# Designing a minibinder against a bacterial PIN family toxin

The target is a bacterial PIN family protein, the putative toxin of a toxin-antitoxin system. Its binding site is mostly helical, with leucine and aromatic side chains bordered by charged ones. Every structure and outcome here comes from computation, with no measurement behind it.

Target sequence: MGSVKVRSVVIDTNVLVSALLFGGVPGKLIPLWKGRMIRPKASKEIIDEYLRVLAYPKLQLSEEEINFLLYYEILPYFEIVRIKEGPTLVVKDPSDDKFIRCAQAAGARIIISGDQHLLKLSPYLKIQILSPSDFLAQQERA

Starting binder, 82 residues: NDNIDPTTIAGRARTRAHARMVIHRADLVREKSPAAFEEVLAMLGLSSYEALSEIEAKELQKRVRALGSFREMQAFLQSLLQ

The two are predicted to dock like this:
Amino acid sequence: MGSVKVRSVVIDTNVLVSALLFGGVPGKLIPLWKGRMIRPKASKEIIDEYLRVLAYPKLQLSEEEINFLLYYEILPYFEIVRIKEGPTLVVKDPSDDKFIRCAQAAGARIIISGDQHLLKLSPYLKIQILSPSDFLAQQERA
Amino acid sequence: NDNIDPTTIAGRARTRAHARMVIHRADLVREKSPAAFEEVLAMLGLSSYEALSEIEAKELQKRVRALGSFREMQAFLQSLLQ
Repeated sequence: MGSVKVRSVVIDTNVLVSALLFGGVPGKLIPLWKGRMIRPKASKEIIDEYLRVLAYPKLQLSEEEINFLLYYEILPYFEIVRIKEGPTLVVKDPSDDKFIRCAQAAGARIIISGDQHLLKLSPYLKIQILSPSDFLAQQERA
Repeated sequence: NDNIDPTTIAGRARTRAHARMVIHRADLVREKSPAAFEEVLAMLGLSSYEALSEIEAKELQKRVRALGSFREMQAFLQSLLQ
């Protein structure tokens, strides 16, 4: 029996946080990764950024709430990969280099992002960079 | 801590986080003891796990608050897992 290849994705921080804390279109990604219909990839640097943003004072999340999100909503479904240092890739926002480096290291062909600086780079070599809505539309046709 | 204002950004985030925490522990109860899970559903006025998993965070918060507090619900669910 043949199998449908499950696509590996890198999810930028604002998309992840929106999915977990506010729902909406990004929230539709959660059933996909929990159902193993996509394979999220992250690096230590990406996980660290997720945690920093979840800890932003205006969100007022407790340590218990943040730990729940990390240990029950993220880490069970995300594969952590190692990345290598290199020259700046995203000149206007070098902090976004980590998403491209993670996708390259993981062999992921998709980055899900609403960031215009990242979206304008698409395609980056073999990597498509898509908004959540464009990714979900593409996923539904597959 | 149960005085979450769901109209603020922080309130919306915490309300959703709390709802996900309740659903997660309730699902663990369902795996361990379907009978205990049916009691949890009855307390929340829900007919199935699917109804629980799809409920809006604000609505679940309202139902949990009608029974006590978020912390009391979490403690209750945890006691069913022991």

The starting binder makes contact mainly through its first helix. Binder I9, A10, R12, A13 and R16 cover the patch around target L21, F22 and L59, while binder M21 and H24 meet target F68. Binder R14 and H18 engage target E65, and binder R20 pairs with target E73. From the fifth helix, binder R71 reaches target E64. All changes are in the binder, and each candidate is built on and compared with the best design so far.

1. What happens when R16E, H24F and R71E are made together? The calculation strongly disfavors this candidate and finds no reliable placement for it. Originally, binder R16 hydrogen-bonds to the backbone of target A19 and L20, binder H24 rests on target F68 and Y72, and binder R71 forms a salt bridge with target E64. Reversing that last charge could cause repulsion, but no change is isolated.

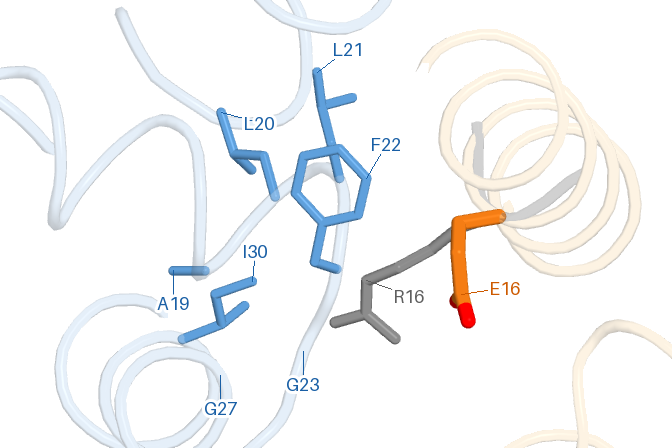
R16E, overlaid on the earlier pose near target A19, L20, L21 and F22, with the old side chain gray, the new one orange and target residues blue. Throughout, dashed lines are the polar contacts of just the one model drawn; the discussion ignores those that don't recur across predictions.

2. How does the binder fare with R12N, R20H and M21Q? It is a far poorer predicted binder, with an uncertain position on the target. Before the changes, binder R12 touches target F22, binder R20 pairs with target E73, and binder M21 lies against target E64 and F68. Less positive charge and less hydrophobic surface may both matter.

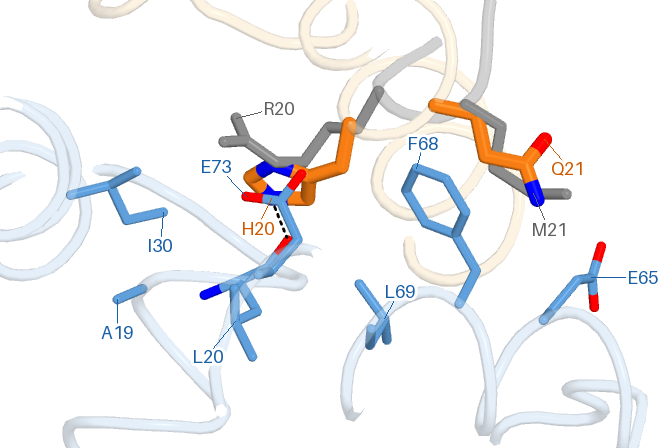
R20H and M21Q beside target L20, I30, F68 and E73.

3. What does I9E do alone? It is heavily disfavored by the calculation, which yields no dependable complex. Binder I9, early in the first helix, lies against target F22. Trading a hydrophobic side chain for a carboxylate may remove support that the starting interface needs.

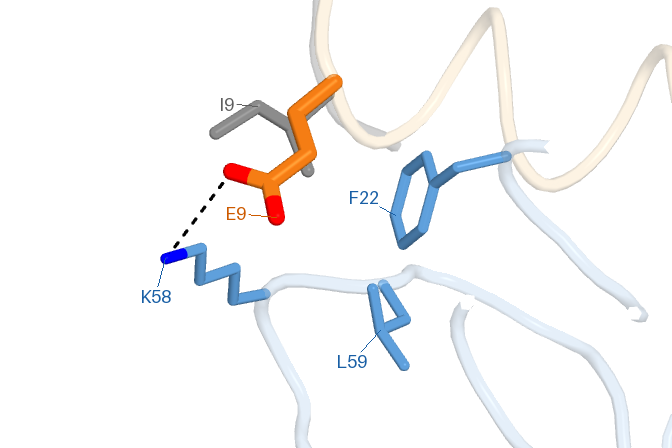
I9E with target F22, K58 and L59.

4. What is the effect of H24D? Predicted binding is much poorer, and no convincing pose emerges. The ring of binder H24 contacts target F68 and Y72. Aspartate is shorter and negatively charged, so it probably makes a poor partner for these aromatic residues.

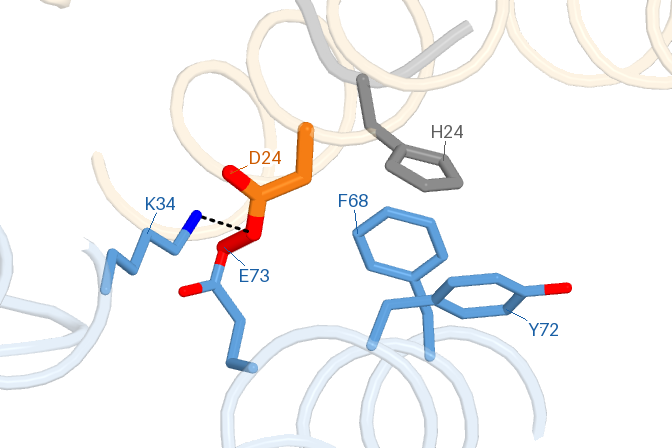
H24D among target K34, F68, Y72 and E73.

5. What comes of combining I9E, R16Q and R20S? The result is a far poorer predicted binder that cannot be placed reliably. The changes replace the isoleucine on target F22, the arginine bonded to the backbone of target A19 and L20, and the arginine paired with target E73. Since I9E alone does similar damage, this says little about the other two.

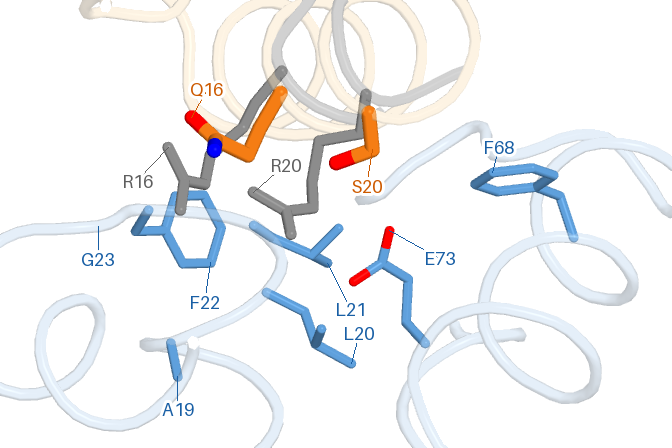
R16Q and R20S near target A19, L20, L21, F68 and E73.

6. How does M21F compare? The calculation disfavors it by a wide margin and leaves the complex unresolved. Binder M21 sits against target E64 and F68. A flexible methionine may fit where a rigid ring cannot, even with an aromatic neighbor available.

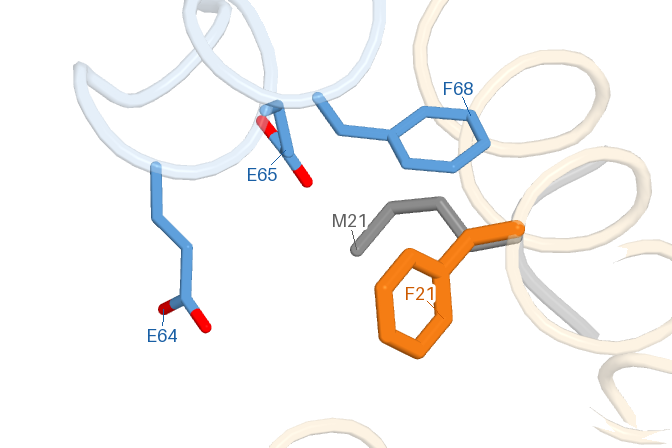
M21F beside target E64, E65 and F68.

7. What follows from A13G, R20E and R71F? This candidate is a much poorer predicted binder, with no trustworthy pose. Glycine removes the methyl group facing target L21 and F22 and may loosen the helix. The other changes remove the positive partners of target E73 and E64. Any of these could contribute.

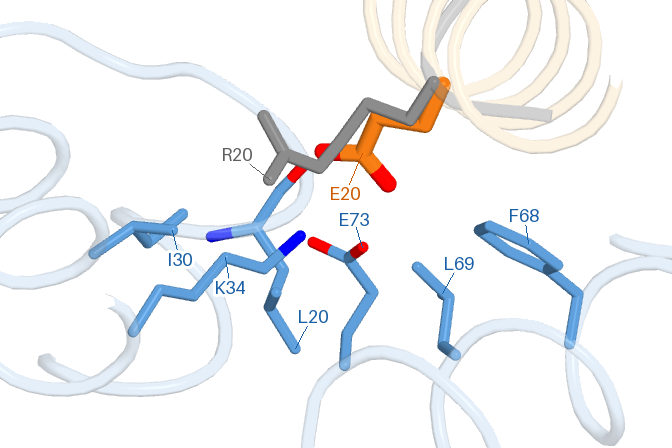
R20E, overlaid on the earlier pose, with target I30, K34, F68 and E73.

8. What does R16Q do by itself? It is favored by the calculation and becomes the best design so far. Binder R16 spans target L20 through G23, whereas Q16 contacts only target L21. Binder R20 takes over the backbone hydrogen bonds to target A19 and L20, leaving target I30 and the positively charged target K34. The smaller residue may let its neighbor, one helical turn away, settle with less repulsion.

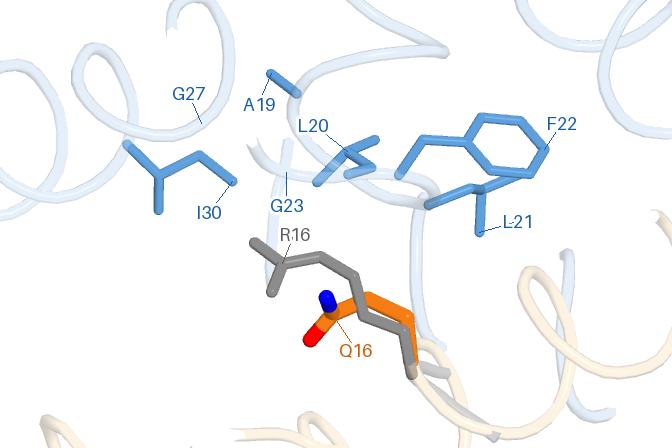
R16Q with target A19, L20, L21, F22 and G23.

9. With Q16 carried forward, what does R12S do? It gives a poorer predicted binder. Both arginine and serine at this first-helix position touch target F22, so the contacts do not explain the difference.

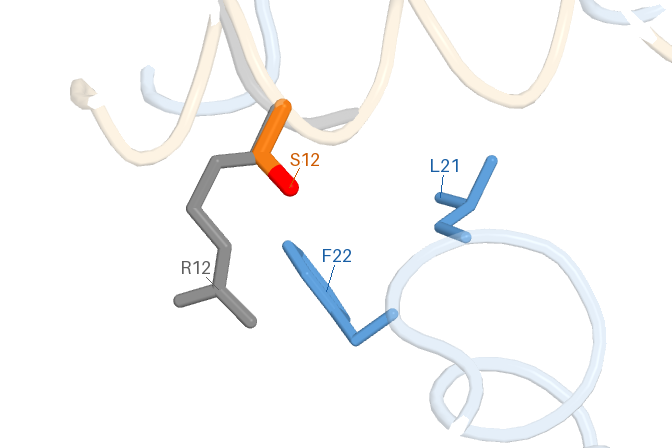
R12S next to target L21 and F22.

10. How do P6E, I9E and A17V perform together? The calculation favors them, and all three join Q16 in the best design so far. Binder E9 keeps the contact with target F22, adds target L59 and forms a salt bridge with target K58. Binder A17 only grazes target L21 and L61, while V17 sits against target E65 and L69. Binder position 6, in a loop, has no lasting contact either way. Elsewhere, binder R20 gains target F68, binder R71 pairs again with target E64, and binder R12 leaves target F22. No single change can take the credit, but comparison with candidate 3 suggests that the effect of I9E depends on its surroundings.

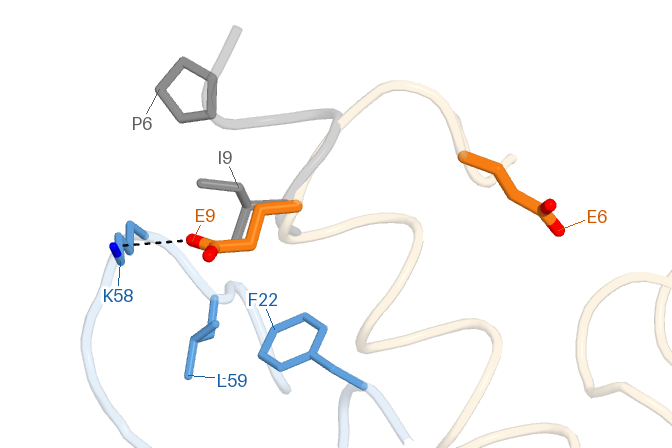
I9E and P6E, shown with target F22, K58 and L59.

11. What about A10I, A13M and Q16L? Together they are strongly disfavored by the calculation. Binder I10 keeps target L59 and Q60, binder M13 adds target L59 and L61, and binder L16 adds target F22. However, binder E9 loses target K58 and L59, and binder V17 loses target L69. The added hydrophobic bulk may displace more useful interactions.

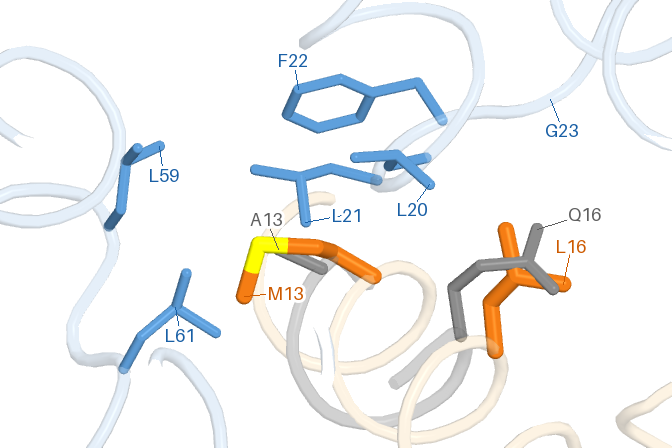
A13M and Q16L near target L21, F22, L59 and L61.

12. Where do H18N, R20V and M21W lead? They produce a far poorer predicted binder. Binder N18 lacks the histidine's hydrogen bond to target E65, binder V20 cannot bond to the backbone of target A19 and L20, and binder W21 keeps target F68 but not E64. Binder R71 also loses its salt bridge. Weaker engagement of the target's acidic edge is a plausible cause, despite added contacts with target F22 and Q60.

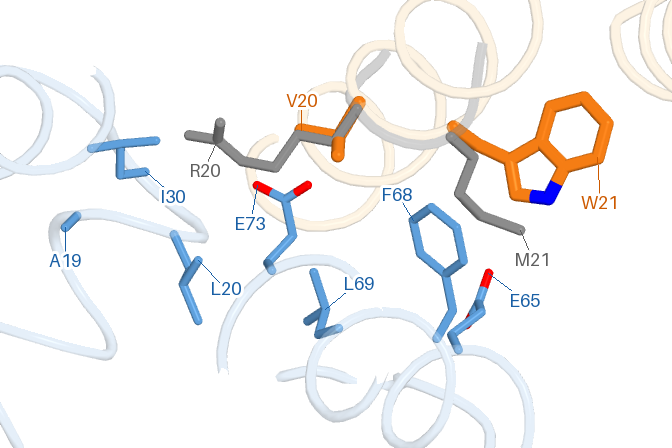
R20V and M21W with target A19, L20, E65, F68 and E73.

13. Does A13V alter the prediction? Yes, the calculation disfavors it. Valine retains alanine's contacts with target L21 and F22 and adds target L61, while binder R14 gains a hydrogen bond to the backbone of target Q60. Yet binder E9 loses its salt bridge, and both binder E9 and A10 lose target L59. The branched side chain probably crowds this part of the interface.

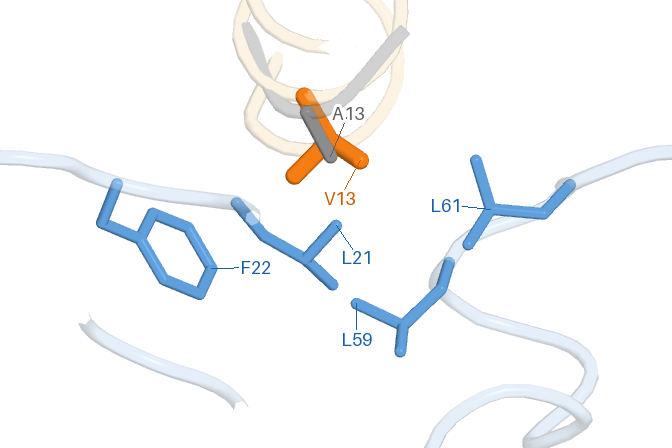
A13V among target L21, F22, L59 and L61.

14. What results from A10S, Q16R and H24G? Predicted binding is far poorer. Binder S10 adds a hydrogen bond to target Q60, but binder G24 only brushes target F68 and Y72. With arginine again spanning target L20 through G23, binder R20 returns toward target K34 and loses its bond to target A19. Binder E9 also loses target K58 and L59. Undoing the earlier rearrangement and removing the histidine ring may both be costly.

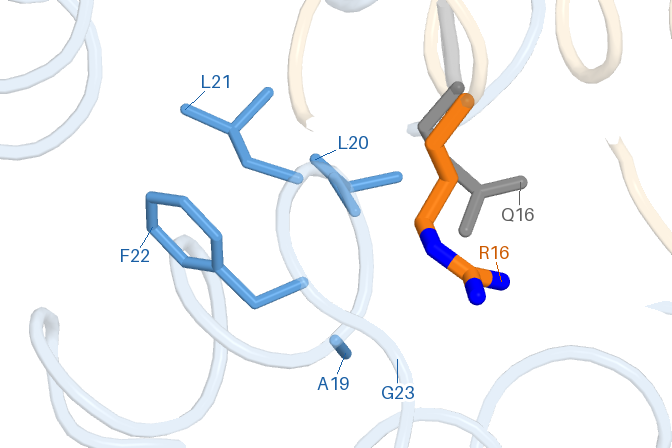
Q16R beside target A19, L20, L21, F22 and G23.

15. How does a candidate with R12P, A13L and R14Q fare? It is heavily disfavored by the calculation. The binder shifts, with its L13 meeting target F22 and L59 instead of L21 and F22, and its P12 making no stable contact. Binder Q14 trades the salt bridge to target E65 for contacts with target Q60 and L61, and binder E9 loses its partners. Proline within a helix, extra bulk and lost charge are all possible causes.

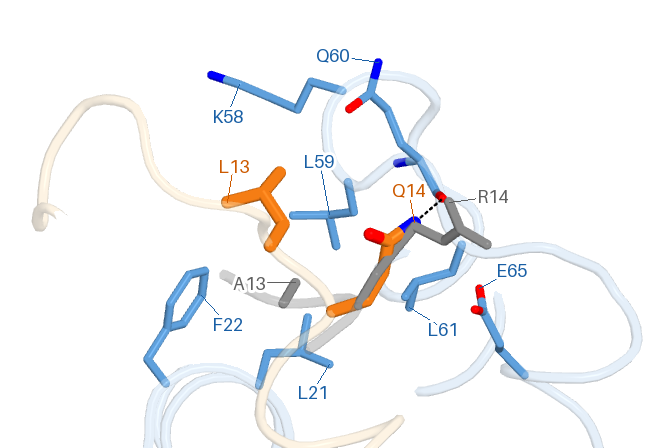
A13L and R14Q with target F22, L59, Q60, L61 and E65.

16. What do E9S, Q16A and R20F bring? They make a poorer predicted binder. Binder S9 retains target F22 but loses K58 and L59, while binder A16 still touches target L21. Binder F20 lies against target L20, I30, L69 and E73 without arginine's hydrogen bonds. Several neighboring contacts also rearrange, so the lost salt bridge is only one possible explanation.

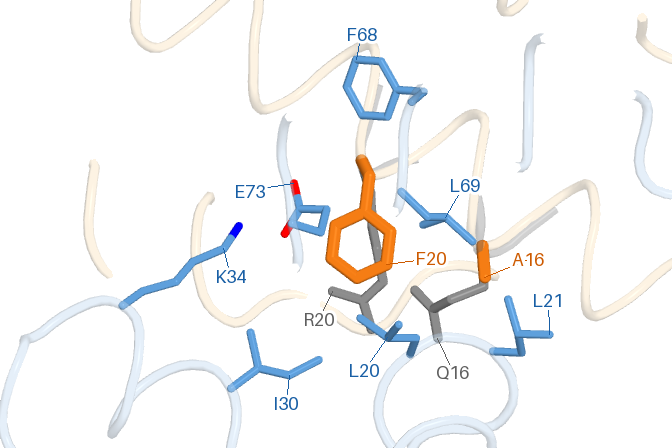
R20F and Q16A near target L20, L21, I30, L69 and E73.

17. What does R20S do alone? Predicted binding is about the same, and the change is not carried forward. Serine keeps target F68 but gives up target E73 and the backbone hydrogen bonds to target A19 and L20, so these appear dispensable here. This candidate differs from the much poorer candidate 5 only by P6E and A17V. That pair therefore seems important, with valine the likelier contributor because it touches the target.

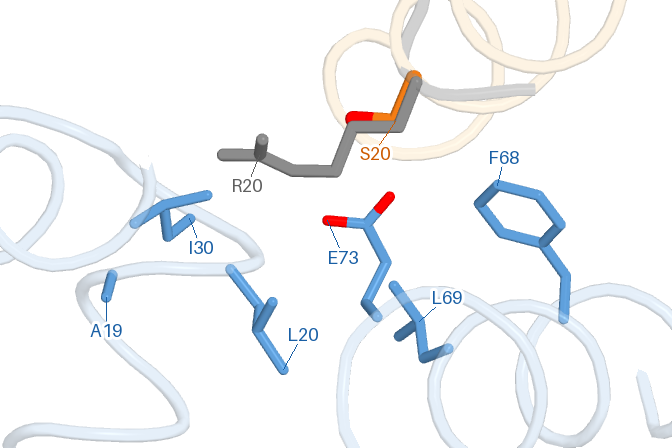
R20S with target A19, L20, F68 and E73.

The best design overall is candidate 10, which carries P6E, I9E, R16Q and A17V. It is a far better predicted binder than the start, and its interface is modelled with confidence.

Final binder sequence: NDNIDETTEAGRARTQVHARMVIHRADLVREKSPAAFEEVLAMLGLSSYEALSEIEAKELQKRVRALGSFREMQAFLQSLLQ

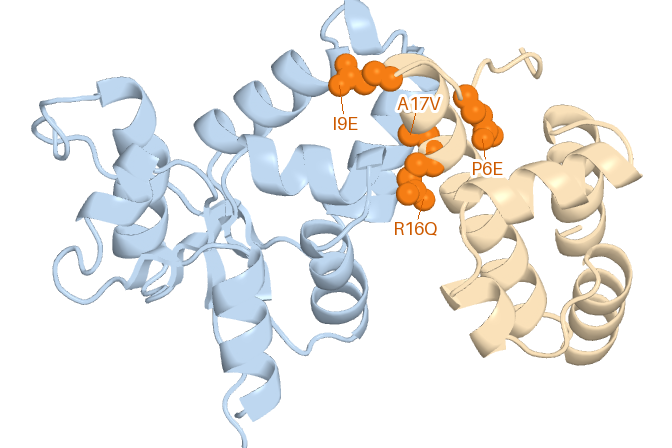
The whole final complex, with the target pale blue, the binder pale orange and the side chains changed by P6E, I9E, R16Q and A17V as orange spheres.

Against this target, the predictions favor a helix with compact side chains at the center of its binding face. Binder position 13 suits alanine against target L21 and F22, and position 16 does better with glutamine than arginine. The favored design also places binder A10 against target L59 and Q60, and binder V17 against target E65 and L69. Farther along, flexible binder M21 and the ring of binder H24 cover target F68, with the histidine also reaching target Y72.

Around this center, the predictions favor complementary polar partners: binder R14 and H18 for target E65, binder R71 for target E64, and binder E9 for target K58. That glutamate is favored only in company with the other retained changes. Binder position 12 prefers arginine to serine, whereas position 20 accepts either in the final design.

The single changes argue against valine at binder position 13, phenylalanine at 21 and aspartate at 24. Less directly, the combined changes argue against adding bulk near target L21 and F22, removing the partners of the target's acidic residues, and putting proline or glycine into the binding helix.